# Editing a nanobody against an L,D-transpeptidase domain

The target is a bacterial protein containing an L,D-transpeptidase catalytic domain, and the binder is a 124-residue nanobody.

Target: MNLGRKGLGWGRGLHGLALGAGPVKREGDGRAPAGIFAVGPGFAEDPAGVGAAHIPVRLVDGGLVCVDDLASAHYNELLEKSGETDWKSAETMLRPDGQYRMGAFVQHNVSPKAPGGGSCIFLHIWAGKGMGTAGCTSMAPENLLAVLRWLDAGKRPVLVQLTRRDYARLRSAWRLPELRQ

Starting nanobody: QVKLEESGGGLVQAGGSLRLSCAASERSLSRYYIAWFRQAPGAEREFVAVINLATGSTYYADSVKGRFTISRDNAKVTVYLQMNNLKREDTAVYFCAVAREWYRPERTSSYDYWGQGTQVTVSS

Predicted structure:
């Protein structure tokens, strides 16, 4: 599993206030978001290939984008492009390198949005083992498929991304499970 | 509103074959999923198979894998279910249904519109 090439930065998720030292995630900072985040929807070039998915899985085609323009009303939204747009930049989800062949949206900075707080954070297929990301969390395709098949929207699945030190410090306050050794 | 019409049902002997058709009234379904479900007397509706109209990708219930094939006609919004090596337990009313997104494809609640059904009866 690969994280942001510059490590973690405090994200905007379910955890409320960030309680530790360290950087706060910003747009384009090369950091994956630290905290607790809802996960979904999924996305795939072949949603049926995920199997009997228990989260909605969006079709990745030429029209699916994630808007990363801070000035857009759709900043940090995964949407199907249609008609007029108000953004000057967006991430096209259909990639030639196949890194978005399947994945899931990590709900960092979604409600409420802070402009510049970071956008378009996914679980996705890695470029390769040990390859740091621009801010997403990436993994081998077989591991990601297992995650997608495990996710169940009815059970409110979350991603917890923390250093071991922050996990230990925050475990009680955030009601996190005890880690196995 | 989408209207779905099934056809091709009937009486067939065990080991035989039937081909069901599902015609949709709406041409804007190219990104949608069309599924077959079946309901035996006294039972709940059971998922059979589903096809993505955009990609042609399919997903099958374990009970029908290798015997049933779902396919599409892209020129028409029509989906077919080829049923081979039919067994008594395949006796049911077969329904087609349409969903806008891939989510719990085996659940009836995932499907927005349903056909009226066509009877398949497999005699021994």
């Amino acid at each position: 599993m690969n994280l942001g090439r510059k490590g973690l930065g405090w994200g905007r998720g379910l955890h409320g206030l960030a309680l530790g030292a360290g950087p706060v995630k910003r747009e384009g900072d090369g950091r994956a978001p630290a905290g607790i985040f809802a996960v979904g929807p999924g996305f795939a070039e072949d949603p049926a290939g995920v199997g009997a998915a228990h989260i909605p899985v969006r079709l990745v085609d030429g029209g699916l984008v994630c808007v990363d323009d801070l000035a857009s009303a759709h900043y940090n939204e995964l949407l199907e492009k249609s008609g007029e747009t108000d953004w000057k930049s967006a991430e096209t989800m259909l990639r030639p390198d196949g890194q978005y062949r399947m994945g899931a949206f990590v709900q960092h900075n979604v409600s409420p949005k802070a402009p510049g707080g970071g956008s378009c954070i996914f679980l996705h297929i890695w470029a390769g083992k040990g390859m740091g990301t621009a801010g997403c969390t990436s993994m081998a395709p077989e591991n990601l498929l297992a995650v997608l098949r495990w996710l169940d929207a009815g059970k409110r699945p979350v991603l917890v991304q923390l250093t071991r030190r922050d996990y230990a410090r925050l475990r009680s306050a955030w009601r996190l499970p005890e880690l196995r050794q | 509103q989408v209207k779905l019409e099934e056809s091709g049902g009937g009486l067939v002997q065990a080991g035989g074959s039937l081909r069901l058709s599902c015609a949709a009234s709406e041409r804007s379904l190219s990104r949608y999923y069309i599924a077959w479900f079946r309901q035996a007397p006294g039972a709940e509706r059971e998922f059979v198979a589903v096809i993505n109209l955009a990609t042609g990708s399919t997903y099958y219930a374990d009970s029908v894998k290798g015997r049933f094939t779902i396919s599409r006609d892209n020129a028409k919004v029509t989906v077919y279910l080829q049923m081979n090596n039919l067994k008594r337990e395949d006796t049911a009313v077969y329904f087609c249904a349409v969903a806008r997104e891939w989510y719990r494809p085996e659940r009836t609640s995932s499907y927005d519109y349903w056909g009226q059904g066509t009877q398949v009866t497999v005699s021994s």

The site is mainly the target's stretch from E45 to D61, largely loop with a little helix and strand, plus nearby E80 and A153. The nanobody meets it with its three binding loops, CDR1, CDR2 and CDR3. Numbering is sequential along each chain, with no antibody scheme.

Every structure and every effect on binding here comes from computer prediction, not measurement. Each variant is built on the best design so far, called the reference, and compared with it. Residues belong to the nanobody unless marked as the target's.

## E101D/P105I

Problem: Is E101D/P105I bad news for predicted binding?

Solution: Yes, very bad news. In CDR3, E101 rests against target P56 and P105 against target A52. The variant has no reliable docked position, so its contacts cannot be read. A shorter acid and the loss of proline's rigidity could each unsettle the loop.

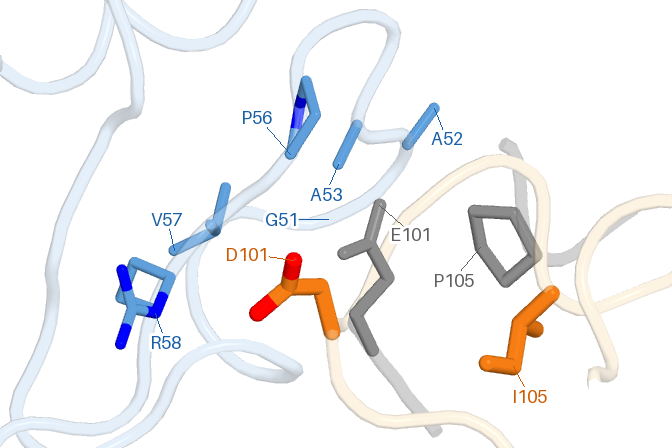
E101D/P105I near target A52 and P56, with old side chains gray, new ones orange and target residues blue. Each close-up shows one of several predicted models, with close polar atoms joined by dashes; the text counts only contacts that most of the models share.

## T55Y/Y59E/W102V

Problem: State whether T55Y/Y59E/W102V is predicted to be favourable or unfavourable for binding.

Solution: Strongly unfavourable. In the reference, CDR3's W102 lies against target P47, A48, G51 and V57, and hydrogen-bonds to the backbone of all but A48. In CDR2, Y59 covers target G51 and A52, while T55 only grazes the site. The variant cannot be placed with confidence. Losing two aromatic rings is a plausible cause, though no edit is isolated.

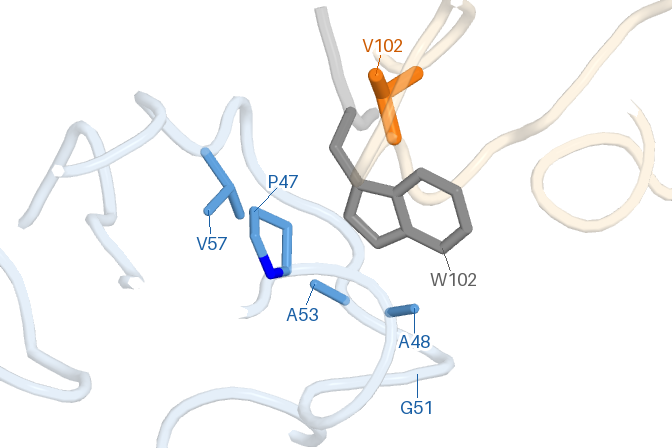
W102V beside target P47, A48, G51 and V57.

## Y32H/T55V/R107D

Problem: How does Y32H/T55V/R107D fare against the reference in predicted binding?

Solution: It fares better and becomes the reference. Positions 32 in CDR1 and 107 in CDR3 make no lasting contact before or after, and V55 brushes target E45 and L59 just as threonine does. The contacts do not explain the gain.

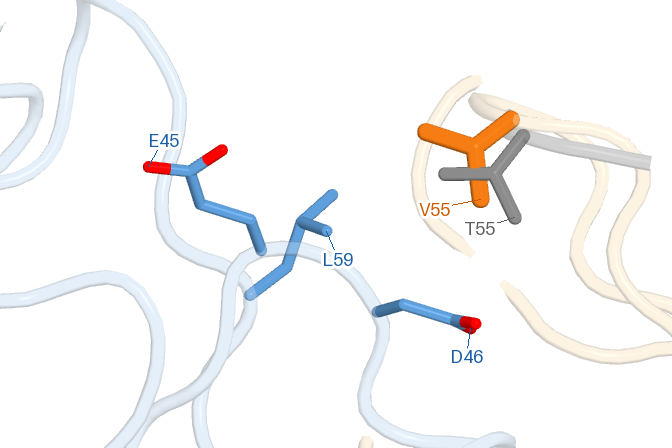
T55V near target E45, D46 and L59.

## Y33R/Y103F

Problem: If built, would Y33R/Y103F be expected to outbind the reference?

Solution: Probably not; it would fall far short. CDR1's Y33 skims target P47, and CDR3's Y103 nestles against target H54, I55, P56 and A153. No dependable complex emerges for the variant. Phenylalanine removes only a hydroxyl, whereas arginine brings a charge near a nonpolar proline, but either could be responsible.

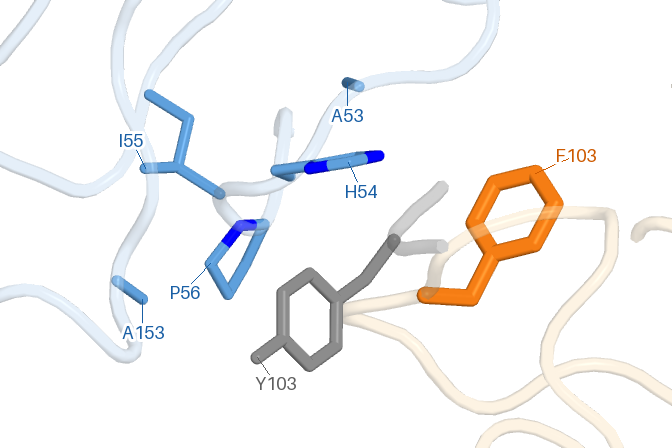
Y103F, overlaid on the reference's pose, near target H54, I55, P56 and A153.

## A99M/R100K

Problem: Does A99M/R100K spell bad news for predicted binding?

Solution: No, it is good news, and both edits are kept. Neither CDR3 position holds a contact with the target, but neighbouring E101 gains a salt bridge to target R58. The edits may act indirectly, by adjusting how the loop presents that acid.

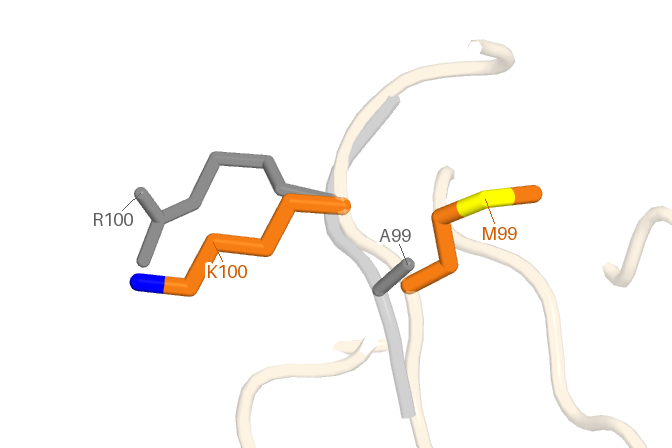
A99M/R100K, with no target residue close enough to be drawn.

## A54K/E101W/Y103W

Problem: Is A54K/E101W/Y103W favourable or unfavourable for modelled binding?

Solution: Strongly unfavourable. In CDR2, K54 turns a light touch on target L59 into packing and forms a salt bridge with target D61. W103 keeps the tyrosine's packing and adds a hydrogen bond to the backbone of target H54. However, W101 trades the salt bridge to target R58 for packing alone, and Y59 slips off target G51. The new contacts apparently cannot offset the lost charge pair or the added bulk.

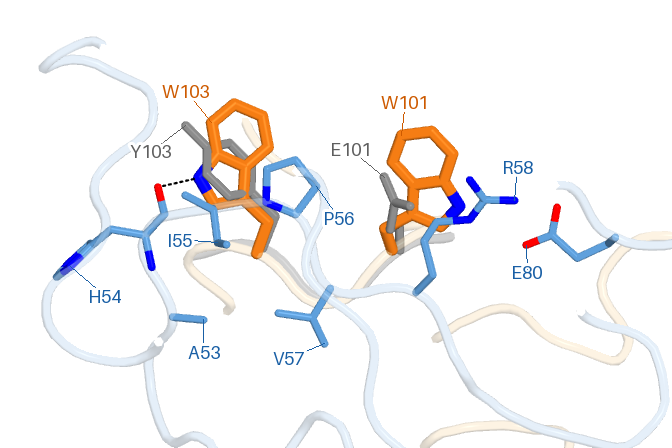
Y103W/E101W near target H54, I55, P56 and R58.

## S57L/Y59L

Problem: How does S57L/Y59L compare with the reference in predicted binding?

Solution: It fares much worse, and the reference stands. CDR2's S57 hydrogen-bonds to target D46, whereas leucine can only lean on that acid. L59 hardly reaches target G51 and A52, which the tyrosine covers. A flat ring probably suits these small residues better than a branched chain.

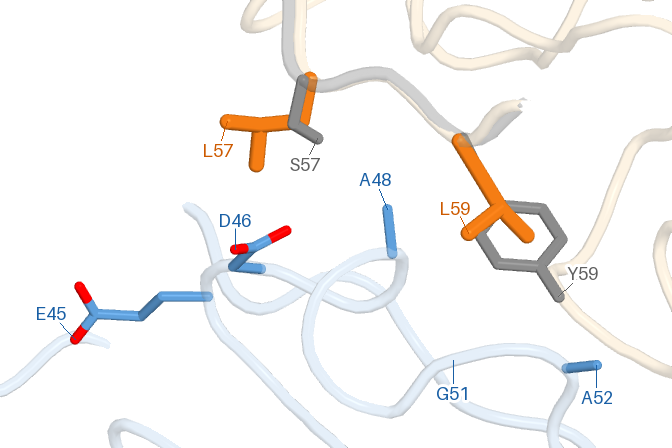
Y59L/S57L near target D46, G51 and A52.

## A54M/Y103H

Problem: Would A54M/Y103H be expected to beat the reference at binding?

Solution: Probably not; it would fall short. M54 packs against target L59, which alanine only grazes. H103 retains the contacts with target H54, I55 and P56 and adds a hydrogen bond to that histidine's backbone, while Y33 settles onto target P47. These added contacts leave the decline unexplained.

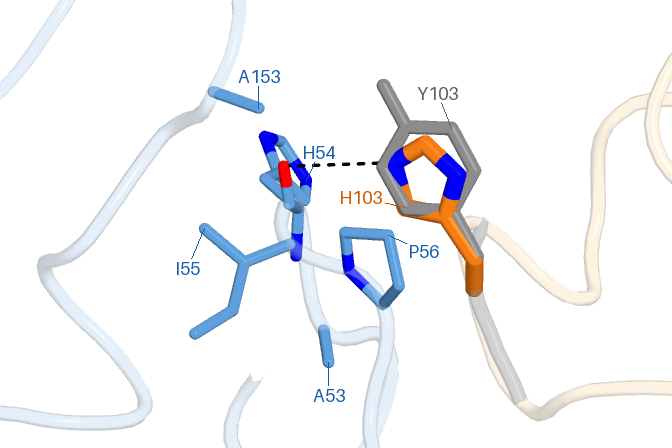
Y103H beside target H54, I55 and P56.

## T58W/Y103V

Problem: Is T58W/Y103V bad news for computed binding?

Solution: Yes, very much so. CDR2's position 58 only skims target A48, as either threonine or tryptophan. V103 still touches target H54, I55 and P56, and Y33 gains packing on target P47. Valine may cover this patch less fully than tyrosine, though the bulky W58 could also be to blame.

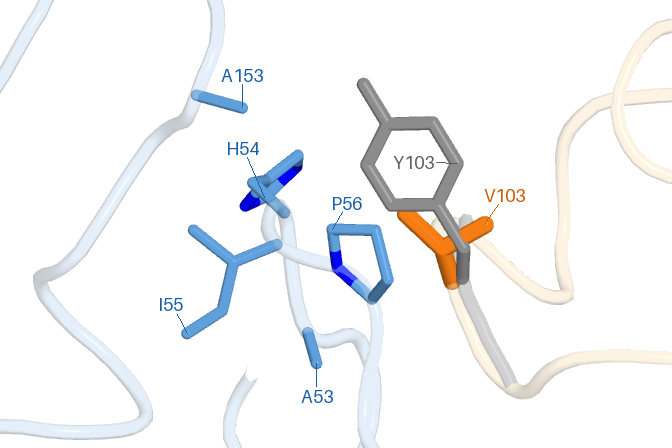
Y103V beside target H54, I55 and P56.

## V55Y/S57V

Problem: State whether V55Y/S57V looks favourable or unfavourable for predicted binding.

Solution: Unfavourable. Y55 reaches target L59 and D61, where valine only brushes target E45. V57 presses on target D46 and A48 but lacks serine's hydrogen bond. Putting a nonpolar branch against an acid may cost more than the new packing returns.

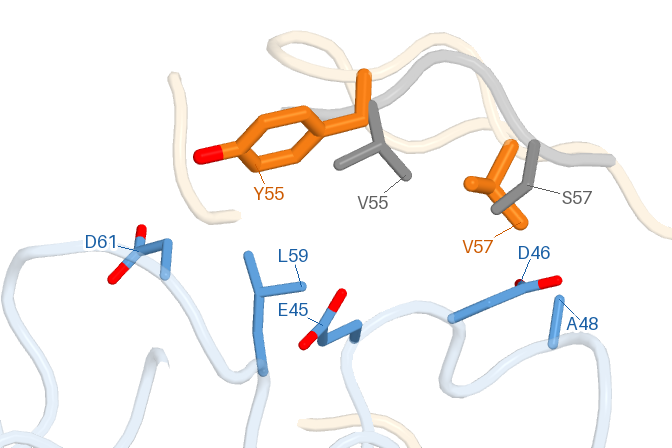
S57V/V55Y near target D46, A48, L59 and D61.

## Y33F/S57K/Y103I

Problem: How does Y33F/S57K/Y103I fare in predicted binding?

Solution: It fares far worse than the reference, with no trustworthy placement on the target. The edits remove Y33's hydroxyl, the serine that bonds to target D46, and the ring lying on target H54, I55 and P56. Lysine could in principle pair with that aspartate, but nothing here shows it doing so.

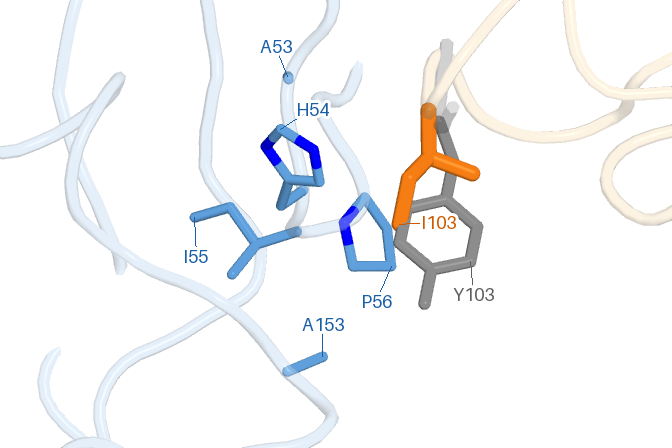
Y103I near target H54, I55 and P56.

## E101D/Y103S

Problem: If made, would E101D/Y103S be predicted to outbind the reference?

Solution: Probably not; it would fall well short. D101 keeps its contact with target P56 and its salt bridge to target R58, but sits close to the like charge of target E80. S103 gives up the tyrosine's packing and takes over R104's backbone hydrogen bond to target A53. P105 leaves target A52 and Y59 leaves target G51, suggesting that the loop shifts.

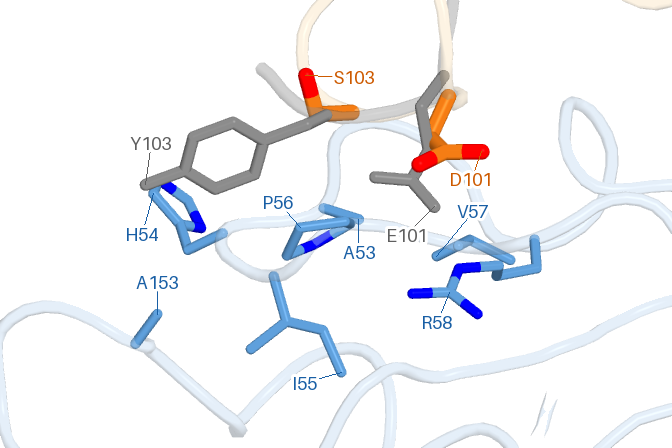
Y103S/E101D near target A53, H54, P56 and R58.

## W102L/E106D

Problem: Is W102L/E106D bad news for modelled binding?

Solution: Yes, very bad news. L102 keeps target P47 and V57, including the backbone bond to V57. It loses packing on target A48 and G51 and the indole's hydrogen bonds, which leucine's side chain cannot make. Y33 gains target P47 and R104 bonds to target H54, without making up the difference. CDR3's position 106 only grazes target A52 either way, so W102L is the likelier cause.

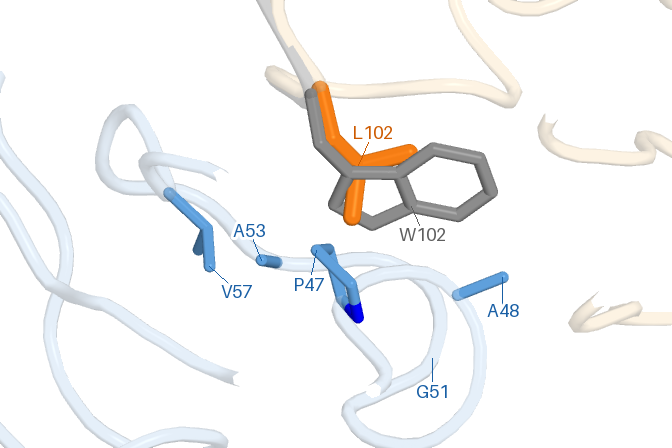
W102L among target P47, A48, G51 and V57.

## N52D/S57D/Y59P

Problem: Is N52D/S57D/Y59P predicted to be favourable or unfavourable for binding?

Solution: Strongly unfavourable. CDR2 largely lets go: position 52 loses its light touch on target P47 and L59, D57 loses the bond to target D46, and proline at 59 no longer covers target G51 and A52. Two new acids near an already acidic patch may add repulsion.

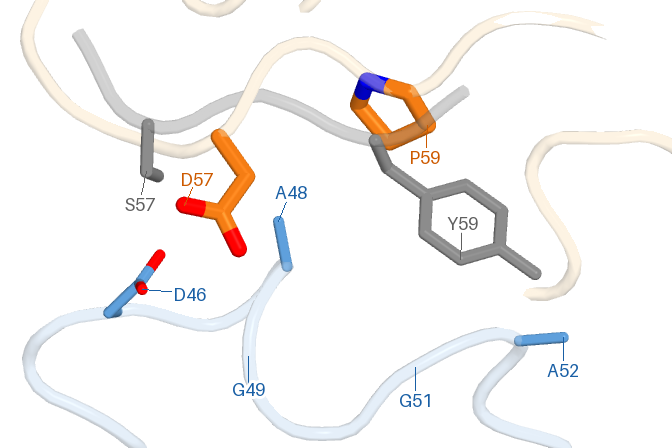
S57D/Y59P near target D46, A48, G51 and A52.

## I34M/N52S

Problem: Briefly, how does I34M/N52S fare against the reference in computed binding?

Solution: It fares better and is carried forward. CDR1's position 34 stays away from the target, and S52 drops asparagine's faint contacts with target P47 and L59. Meanwhile V55 comes to rest on target D46. The edits may let CDR2 seat more closely, though neither is tested alone.

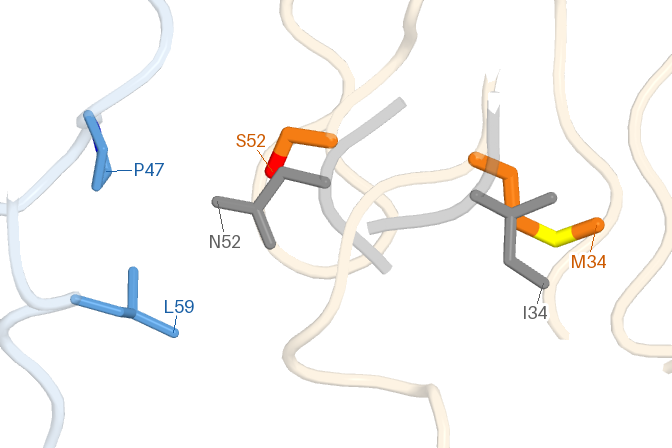
N52S/I34M with target P47 and L59.

## R31Y/S57G/Y59F

Problem: Would R31Y/S57G/Y59F be expected to beat the reference at binding?

Solution: Probably not; they would be about even, so the reference stays. In CDR1, Y31 keeps arginine's packing on target L59 but loses the salt bridges to target D61 and E80. G57 gives up the bond to target D46, while F59 covers target G51 and A52 as tyrosine does. Those polar contacts seem dispensable, at least in this combination.

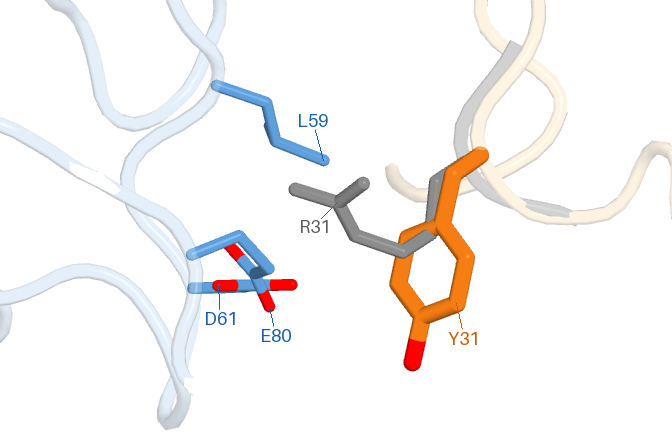
R31Y near target L59, D61 and E80.

## W102M/R104H

Problem: Does W102M/R104H mean bad news for predicted binding?

Solution: Yes, very bad news. In CDR3, H104 preserves arginine's backbone bond to target A53 and its packing on target H54, and Y103 picks up target A153. M102 keeps target P47, A48 and the backbone bond to V57, but loses packing on target G51 and V57 along with the indole's hydrogen bonds. Tryptophan's loss is again the likelier explanation.

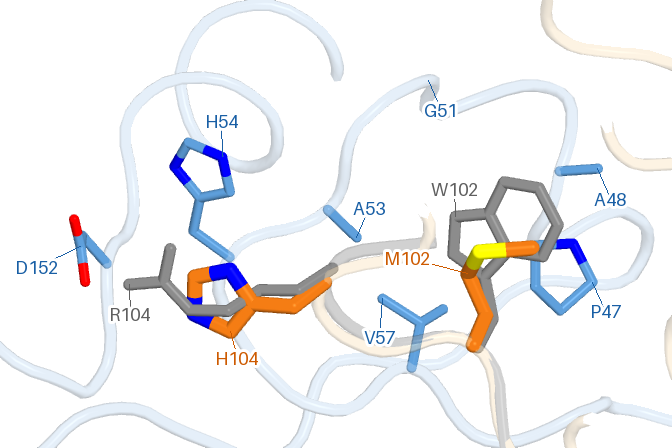
W102M/R104H near target P47, G51, H54 and V57.

## S57Y/E101Y

Problem: State whether S57Y/E101Y is favourable or unfavourable for predicted binding.

Solution: Strongly unfavourable. Y57 packs on target A48 instead of bonding to target D46. Y101 lies against target R58 and hydrogen-bonds to target E80, but loses the salt bridge and the contact with target P56. V55 and Y59 also lose their packing, suggesting that the added bulk pushes CDR2 away.

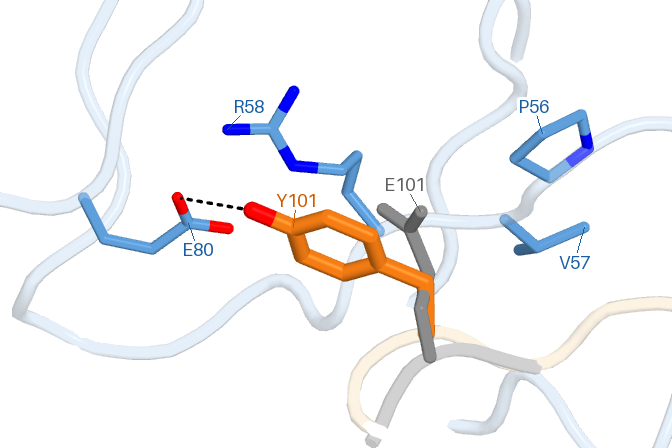
E101Y near target P56, R58 and E80.

## What this target wants

The best design is the reference reached with I34M/N52S. It carries Y32H/I34M/N52S/T55V/A99M/R100K/R107D, has a confidently modelled interface and is predicted to bind far better than the start.

Final nanobody: QVKLEESGGGLVQAGGSLRLSCAASERSLSRHYMAWFRQAPGAEREFVAVISLAVGSTYYADSVKGRFTISRDNAKVTVYLQMNNLKREDTAVYFCAVMKEWYRPEDTSSYDYWGQGTQVTVSS

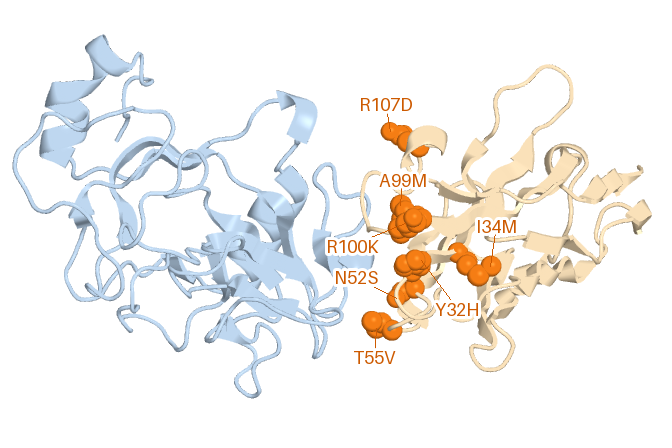
The whole final complex, with the target pale blue, the nanobody pale orange and side chains that differ from the start as orange spheres.

The predictions favour keeping CDR3's central contacts: glutamate at 101 for target P56 and R58, tryptophan at 102 for the backbone and nonpolar surface from target P47 to V57, and tyrosine at 103 for target H54, I55 and P56. Every variant altering one of these does worse, though always alongside other edits. R104 and P105 extend the contact along target A52 to H54.

In CDR2, the predictions favour a small residue at 57 beside target D46 and an aromatic ring at 59 over target G51 and A52. R31's salt bridges appear less essential. Avoid bulk at 54 and 57, new acids in CDR2 and nonaromatic replacements for the interface rings. The predicted gains all come from positions with little or no initial contact, which makes the residues supporting the loops the most promising place to edit.